The target was a lipocalin-like domain-containing protein from Flavobacteriales.

Target sequence: MKKILMMSLGVFALMSCSNDDENENAVSIVGTWKESKIVIYNGTNNAVLDTELPDDCDKKNTYEFTSNGILNSKIFYTKSDGICEEDGFFSESYTYDPATKKITVAGTTTDVIQLTQNELQIVYDVNDENGDGVDDQVVMFMYR

Starting nanobody, numbered sequentially along the chain: EVQLVESGGGLVQAGGSLRLSCVASGILRSFGRTAWYRQPPGNERDWVATILGFLKAYADSVKGRFTVSRDNAKNTLYLQMNSLEPEDTATYYCWDSENNIWGQGTLVTVSS

Predicted structure:
């Protein structure tokens, strides 16, 4: 609801109210992300084939996209004796084009399906996960 | 049961190139990490390169010279090795984290 008095200033007041938050409204991939799940979509009909939750070791993984174009990945794996061990810390260059929603890491390009303040969905791989001869879309869901 | 078989090793002159292949006998799940390691004569196995979905990572000693790739249709992991140096001489192994399995290895010898 707006008043006529504000209406005479209202056009400029509306522009003021939509002010500098627009510079901060752009959702940035920059930050540290963790896996929430992997969802595998059937290549023929896009139905969910499978959902994989991270195990306790996978939950330790972090993926940090820096503002200067570096992806820092800290990755853990479960050894044959069941112990969760840090595999290493990997630093690779990345670029992200929000217009095309393409991300390139160390020369490999894939799609960002969704990027919000708290959720990132990246096509992790394209692979025939169920053996039917049609590649399926493997999507990593991440949170921060 | 998944098995991994490496091939493509051999003798090559310094500055040369080789492409290693690692063929899986069953479906490799994409969220499992697959990697190349190498064991120089008389030494421990060292990490070389990893594919973890869209992520690729390389040891500093091979960065810019080696390229890892995966052809999911062929269940095959590749390691393209360029600008080979005598220090690259090793038995090369592929590894799959999900099944915790290793291949038998393929020997690469780089002569000066």
């Amino acid at each position: 609801m707006k008043k006529i008095l504000m209406m005479s200033l209202g056009v400029f007041a509306l522009m003021s109210c939509s002010n500098d938050d627009e510079n901060e409204n752009a959702v940035s991939i920059v930050g540290t992300w963790k896996e929430s799940k992997i969802v595998i979509y059937n290549g023929t009909n896009n139905a969910v084939l499978d959902t994989e939750l991270p195990d306790d070791c996978d939950k330790k993984n972090t993926y940090e996209f820096t503002s200067n174009g570096i992806l820092n990945s800290k990755i853990f794996y479960t050894k044959s004796d069941g112990i969760c061990e840090e595999d290493g810390f990997f630093s690779e260059s990345y670029t992200y084009d929000p217009a095309t929603k393409k991300i390139t890491v160390a020369g490999t390009t894939t799609d960002v399906i969704q990027l919000t303040q708290n959720e990132l969905q990246i096509v992790y791989d394209v692979n025939d996960e169920n053996g039917d001869g049609v590649d399926d879309q493997v999507v990593m869901f991440m949170y921060r | 049961e998944v098995q991994l078989v490496e091939s493509g090793g051999g003798l090559v002159q310094a500055g040369g190139s080789l492409r290693l292949s690692c063929v899986a006998s069953g479906i490799l799940r994409s969220f499992g990490r697959t990697a190349w390691y190498r064991q120089p004569p008389g030494n421990e196995r060292d990490w070389v390169a990893t594919i973890l979905g869209f992520l690729k990572a390389y040891a500093d000693s091979v960065k810019g010279r080696f390229t890892v790739s995966r052809d999911n249709a062929k269940n095959t992991l590749y390691l393209q090795m360029n600008s080979l140096e005598p220090e690259d001489t090793a038995t090369y192994y592929c590894w799959d984290s999900e099944n915790n399995i290793w291949g038998q290895g393929t020997l690469v010898t780089v002569s000066s």

All structures and binding effects described here were computed, not measured.

## Mutant 1: K56->P

K56, in the binder's CDR2, had no stable contact with the target. According to the prediction, K56->P made the binder better at holding the target. The proline packed against target V105 and T108, and binder L55 also reached V105. A compact, rigid ring probably suited this largely nonpolar patch better than a flexible, charged lysine. This mutant became the template, the design on which further mutations were made.

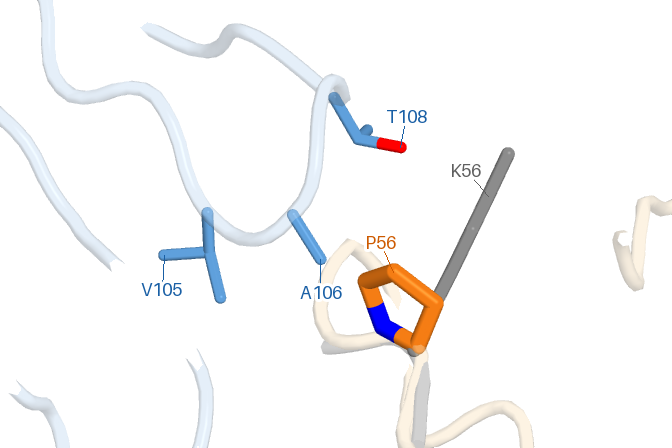
K56->P beside target V105, A106 and T108, with the old side chain in gray, the new one in orange and target residues in blue. Each close-up shows one of several predicted models, with close polar atoms joined by dashes; some don't hold up in repeat predictions, and the text doesn't count them.

## Mutant 2: L55->P

L55 in CDR2 lay against target Y63, L71 and V105. The L55->P change seemed to hurt predicted binding badly. The mutant could not be placed reliably on the target, so there were no new contacts to interpret. Losing leucine's hydrophobic reach may have mattered, and consecutive prolines may have distorted the loop. The template kept L55.

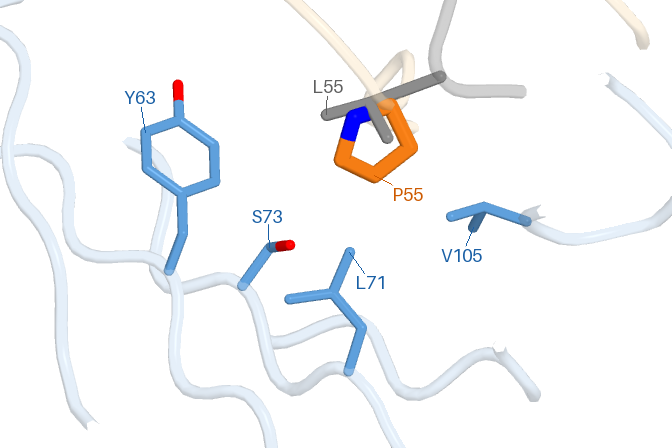
L55->P with target Y63, L71, S73 and V105.

## Mutant 3: F31->N and P56->A

F31 in CDR1 touched target I38, I40 and E52, while binder P56 rested on target V105 and T108. With F31->N and P56->A made together, binding was expected to be poorer. N31 hydrogen-bonded to target E52 in place of the aromatic packing, A56 found no lasting partner, and binder L55 lost target V105. Reduced nonpolar contact was a plausible cause, though this mutant alone could not divide the blame. Neither mutation was kept.

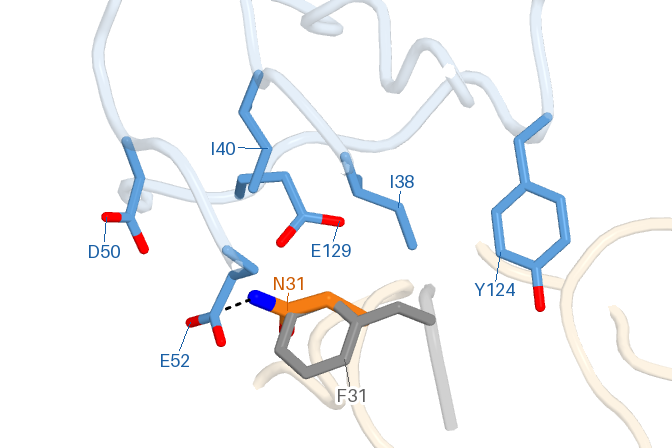
F31->N with target I38, I40, D50, E52, Y124 and E129.

## Mutant 4: P56->A

Here P56->A was made alone, removing the ring that lay on target V105 and T108. Our model estimated that it diminished binding. Alanine only grazed that patch, and binder L52 lost contact with target I75. The methyl group was probably too small to stand in for the ring, which could also account for some or all of the loss in mutant 3. Proline stayed.

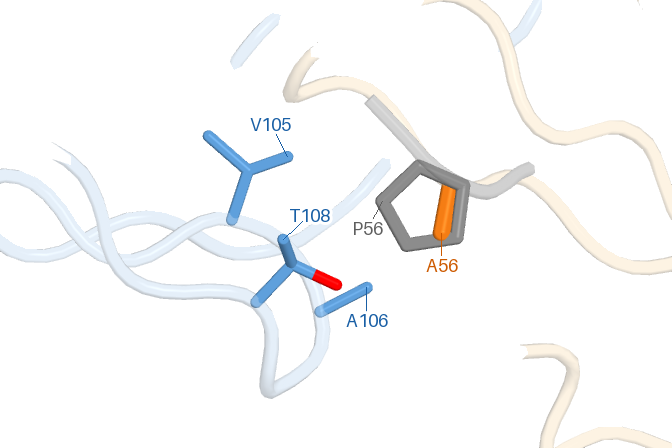
P56->A with target V105, A106 and T108.

## Mutant 5: L52->M and F54->Y

In CDR2, L52 touched target I75, while F54 sat among target V105, T110, I122 and Y124 and made a backbone-to-backbone hydrogen bond with Y124. The variant carrying L52->M and F54->Y was predicted to bind about as well as the template. M52 reached both I75 and Y124 on the target. Y54 kept the backbone bond but now lay along target Y124, D125 and V126, perhaps because its hydroxyl fitted poorly in the nonpolar site. CDR1 lost polar contacts with target N127 and E129. Gains and losses may have cancelled, and the template was unchanged.

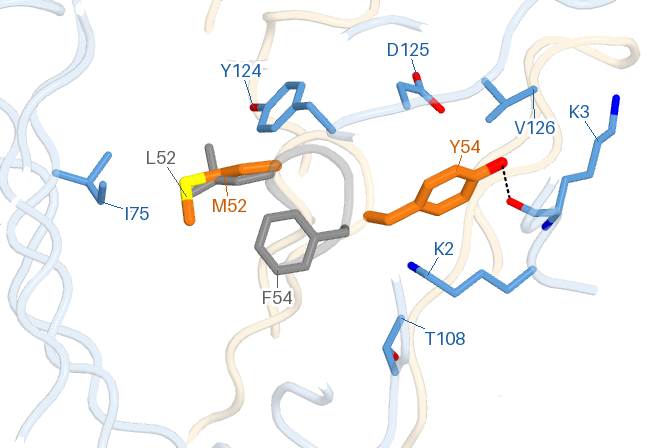
L52->M and F54->Y with target residues including I75, T108, Y124, D125 and V126.

## Mutant 6: Y58->R

Y58 in CDR2 made a backbone hydrogen bond to target E92. In the prediction, Y58->R left the binder worse at holding the target. The arginine formed a salt bridge with E92, but binder K63 lost its own bridge to that residue. Packing was also lost between binder F31 and target I38, and between binder P56 and target T108. The new charge apparently just displaced an existing partner, and it was not kept.

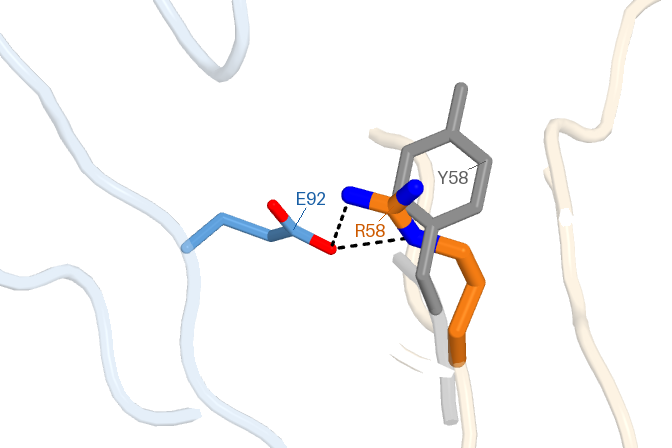
Y58->R with target E92.

## Mutant 7: L52->Q

L52 in CDR2 was packed against target I75. In the model, the L52->Q change seemed to help. Glutamine instead lay against target Y124 and made a backbone hydrogen bond to it. Binder F31 gained packing with target Y124 and V138, although CDR1 gave up some polar contacts. The benefit may have come from both loops settling around Y124, since the glutamine amide showed no hydrogen bond of its own to the target. This mutant became the template.

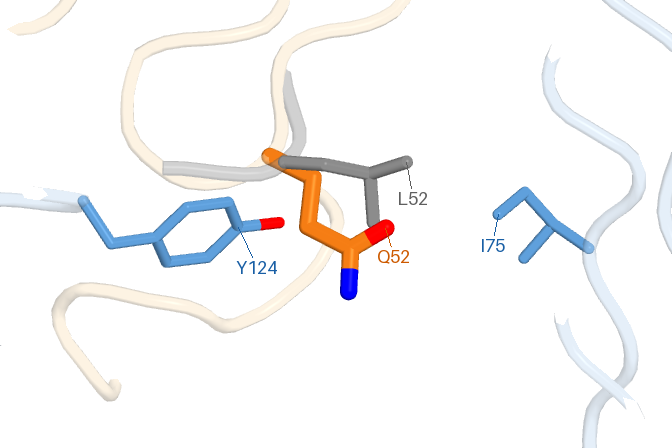
L52->Q with target I75 and Y124.

## Mutant 8: A57->V

A57 in CDR2 sat against target F90 and E92. With A57->V, binding was expected to be much poorer. Valine touched the same residues, so the local contacts did not explain the drop. Farther away, binder R29 lost its salt bridge with target E52, and binder F31 came off target Y124. A branched side chain in a tight spot may have nudged the rest of the interface. The template kept alanine.

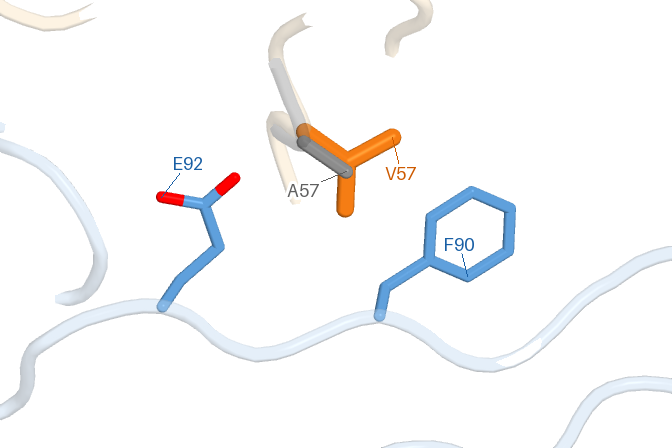
A57->V with target F90 and E92.

## Mutant 9: P56->A with Q52 present

P56, still resting on target V105 and T108, was changed to alanine in the newer template. Our model estimated that P56->A sharply diminished binding. Alanine only brushed target E92 and A106, the binder shifted position, and its L55 lost target V105 and Y124. Together with mutant 4, this suggested that proline both supplied packing and held its neighbor in place. The mutation was dropped.

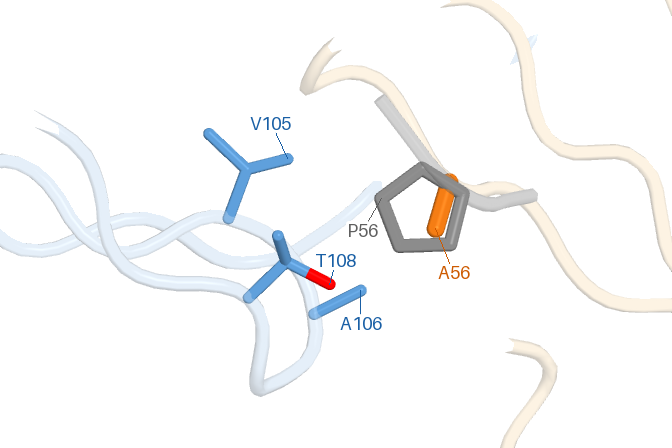
P56->A with target V105, A106 and T108.

## Mutant 10: P56->L

P56->L put a larger hydrophobic residue where the binder's proline met target V105 and T108. This variant was predicted to be a far weaker binder than the template. Leucine made only glancing contact with target F90 and E92, the binder moved, and its R33 lost a salt bridge with target D87. Hydrophobicity alone thus seemed insufficient, pointing to proline's shape or backbone constraint. P56 was retained.

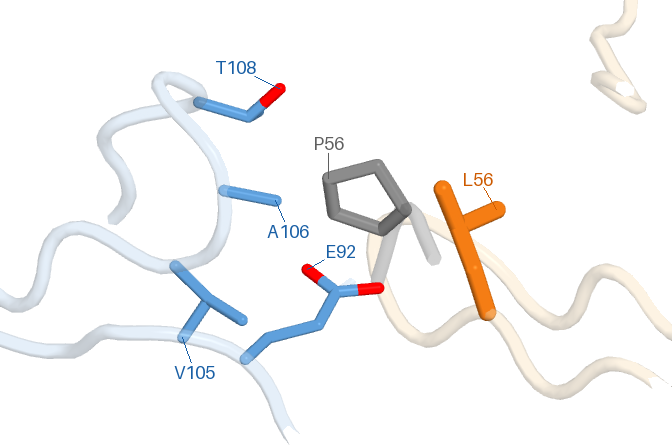
P56->L with target E92, V105, A106 and T108.

## Mutant 11: L55->G and Y58->R

Binder L55 touched target Y63, V105 and Y124, while binder Y58 touched target A106 and made a backbone hydrogen bond to target E92. According to the prediction, L55->G with Y58->R made the binder much worse at holding the target. No reliable binding arrangement emerged. Y58->R had already been unfavorable on an earlier template, and glycine probably added to the damage by removing a hydrophobic anchor and loosening the loop. Neither was carried forward.

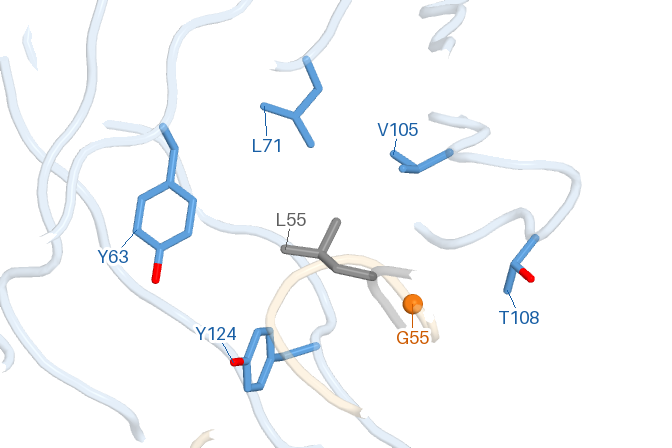
L55->G with target Y63, L71, V105, T108 and Y124.

## Mutant 12: F31->R and S97->N

F31 in CDR1 lay against target I38, Y124 and V138, whereas S97 in CDR3 had no persistent contact. Together, F31->R and S97->N seemed to help predicted binding. R31 kept the packing on target I38, formed salt bridges with target E35, E52 and D58, and hydrogen-bonded to the E52 backbone. N97 only skimmed target Y77. Arginine, with its long nonpolar stem and charged tip, looked well matched to this acidic cluster, but neither mutation was tested alone, so the credit stayed with the pair. Both entered the template.

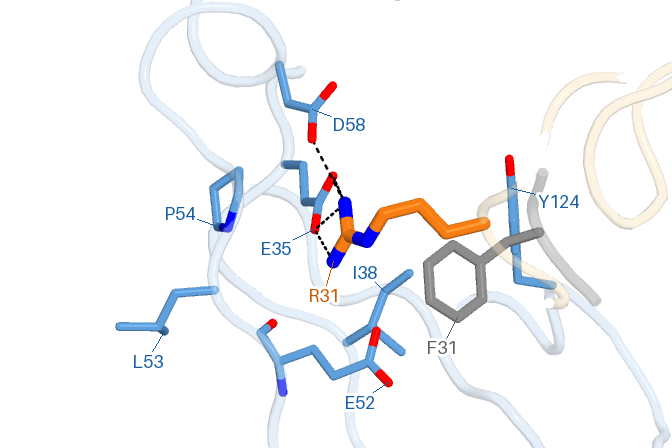
F31->R with target residues including E35, I38, E52, D58 and Y124.

## Mutant 13: G53->L

G53 in CDR2 made only faint contact with target Y124 and D125. Once G53->L was made, binding was expected to be far poorer. Leucine packed against target Y124 and M140, but the binder was displaced: its S30 lost contacts with target D125, and its N72 lost packing on target N127. There was probably no room for so large a side chain in the original arrangement. Glycine stayed.

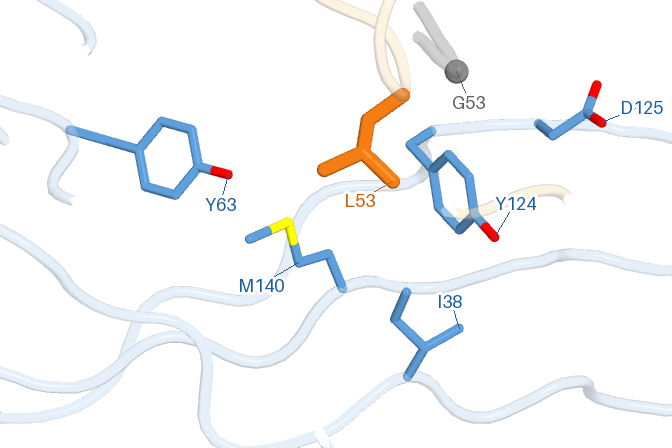
G53->L with target I38, Y63, Y124, D125 and M140.

## Mutant 14: R31->N and P56->A

Binder R31 engaged target E35, E52, D58 and I38, and binder P56 covered target V105 and T108. Our model estimated that R31->N with P56->A greatly diminished binding. N31 still touched I38 and hydrogen-bonded to E52, but a neutral amide could not form salt bridges. A56 scarcely reached target E92. The lost charge may have contributed, although P56->A alone had caused a large predicted loss in mutant 9. The template was unchanged.

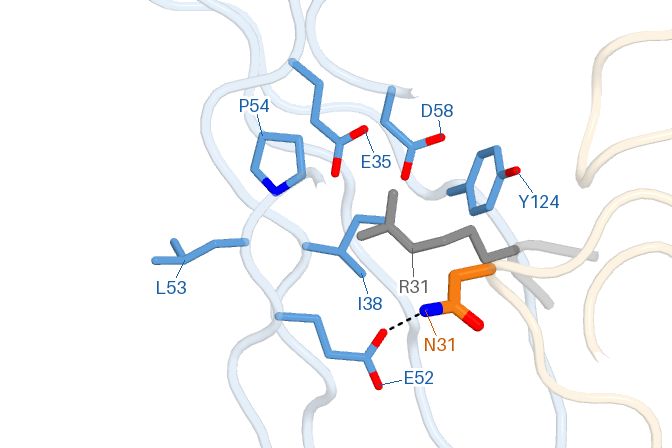
R31->N with target residues including E35, I38, E52 and D58.

## Mutant 15: F54->D

Binder F54 nestled among target I103, V105, T108, T110, I122 and Y124, with its backbone bonded to that of Y124. The F54->D variant was computed to be a much weaker binder than the template. The backbone bond survived, but the side-chain packing vanished and the carboxylate lay near target D125. Binder L55 also lost target Y63. An emptied hydrophobic site and repulsion between like charges probably both counted. F54 was retained.

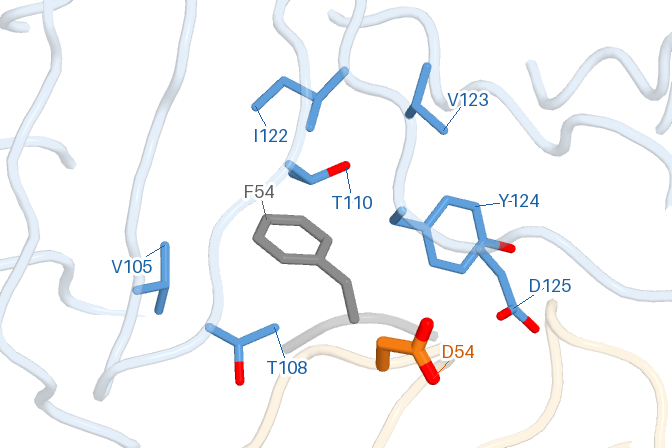
F54->D with target V105, T108, T110, I122, V123, Y124 and D125.

## Mutant 16: R31->K and F54->S

Binder R31 bridged target E35, E52 and D58, while binder F54 filled the hydrophobic site beside target Y124. According to the prediction, R31->K with F54->S made the binder worse at holding the target. Lysine kept target E35, D58 and I38 but lost E52. Serine hydrogen-bonded to the target Y124 backbone without replacing the ring's packing. Either mutation could have caused the loss, which was milder than with F54->D, possibly because serine put no negative charge near target D125. Neither was kept.

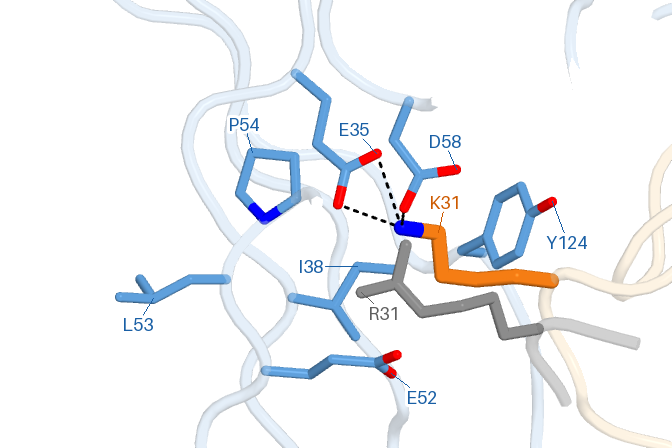
R31->K with target residues including E35, I38, E52 and D58.

## Final design and what the predictions favored

The best design was mutant 12, carrying F31->R, L52->Q, K56->P and S97->N. It was predicted to bind far better than the starting nanobody, and its interface was modelled with confidence.

Final sequence: EVQLVESGGGLVQAGGSLRLSCVASGILRSRGRTAWYRQPPGNERDWVATIQGFLPAYADSVKGRFTVSRDNAKNTLYLQMNSLEPEDTATYYCWDNENNIWGQGTLVTVSS

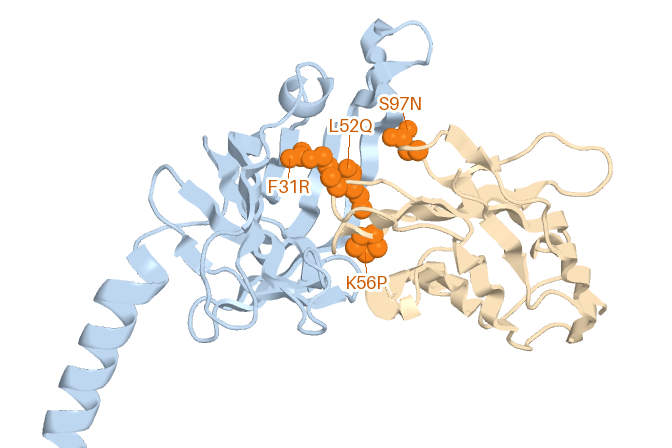
The final complex, with the target in pale blue, the binder in pale orange and side chains that differ from the start as orange spheres.

The predictions favored an interface carried by CDR2 and CDR1, with little contact from CDR3. CDR2 needed a close, mostly hydrophobic fit: phenylalanine at 54 against target V105, I122 and Y124, leucine at 55 against target Y63 and V105, and proline at 56 against target V105 and T108. Around these, glutamine was preferred to leucine at 52, tyrosine to arginine at 58, and the small G53 and A57 to the bulkier residues tried.

In CDR1, the favored design met an acidic surface with positive and polar side chains. R31, introduced together with N97, faced target E35, E52 and D58. Binder R29 and R33 paired with target E52 and D87, respectively, and binder S30 bonded to target D125 and E129. Framework W47, K63 and N72 added contacts, though these, like R29, S30 and R33, were never mutated.

The predictions argued against added bulk at binder positions 53 and 57, negative charge at 54, proline or glycine at 55, and giving up the proline at 56. They also did not reward a new salt bridge at 58 that came at the cost of an existing one.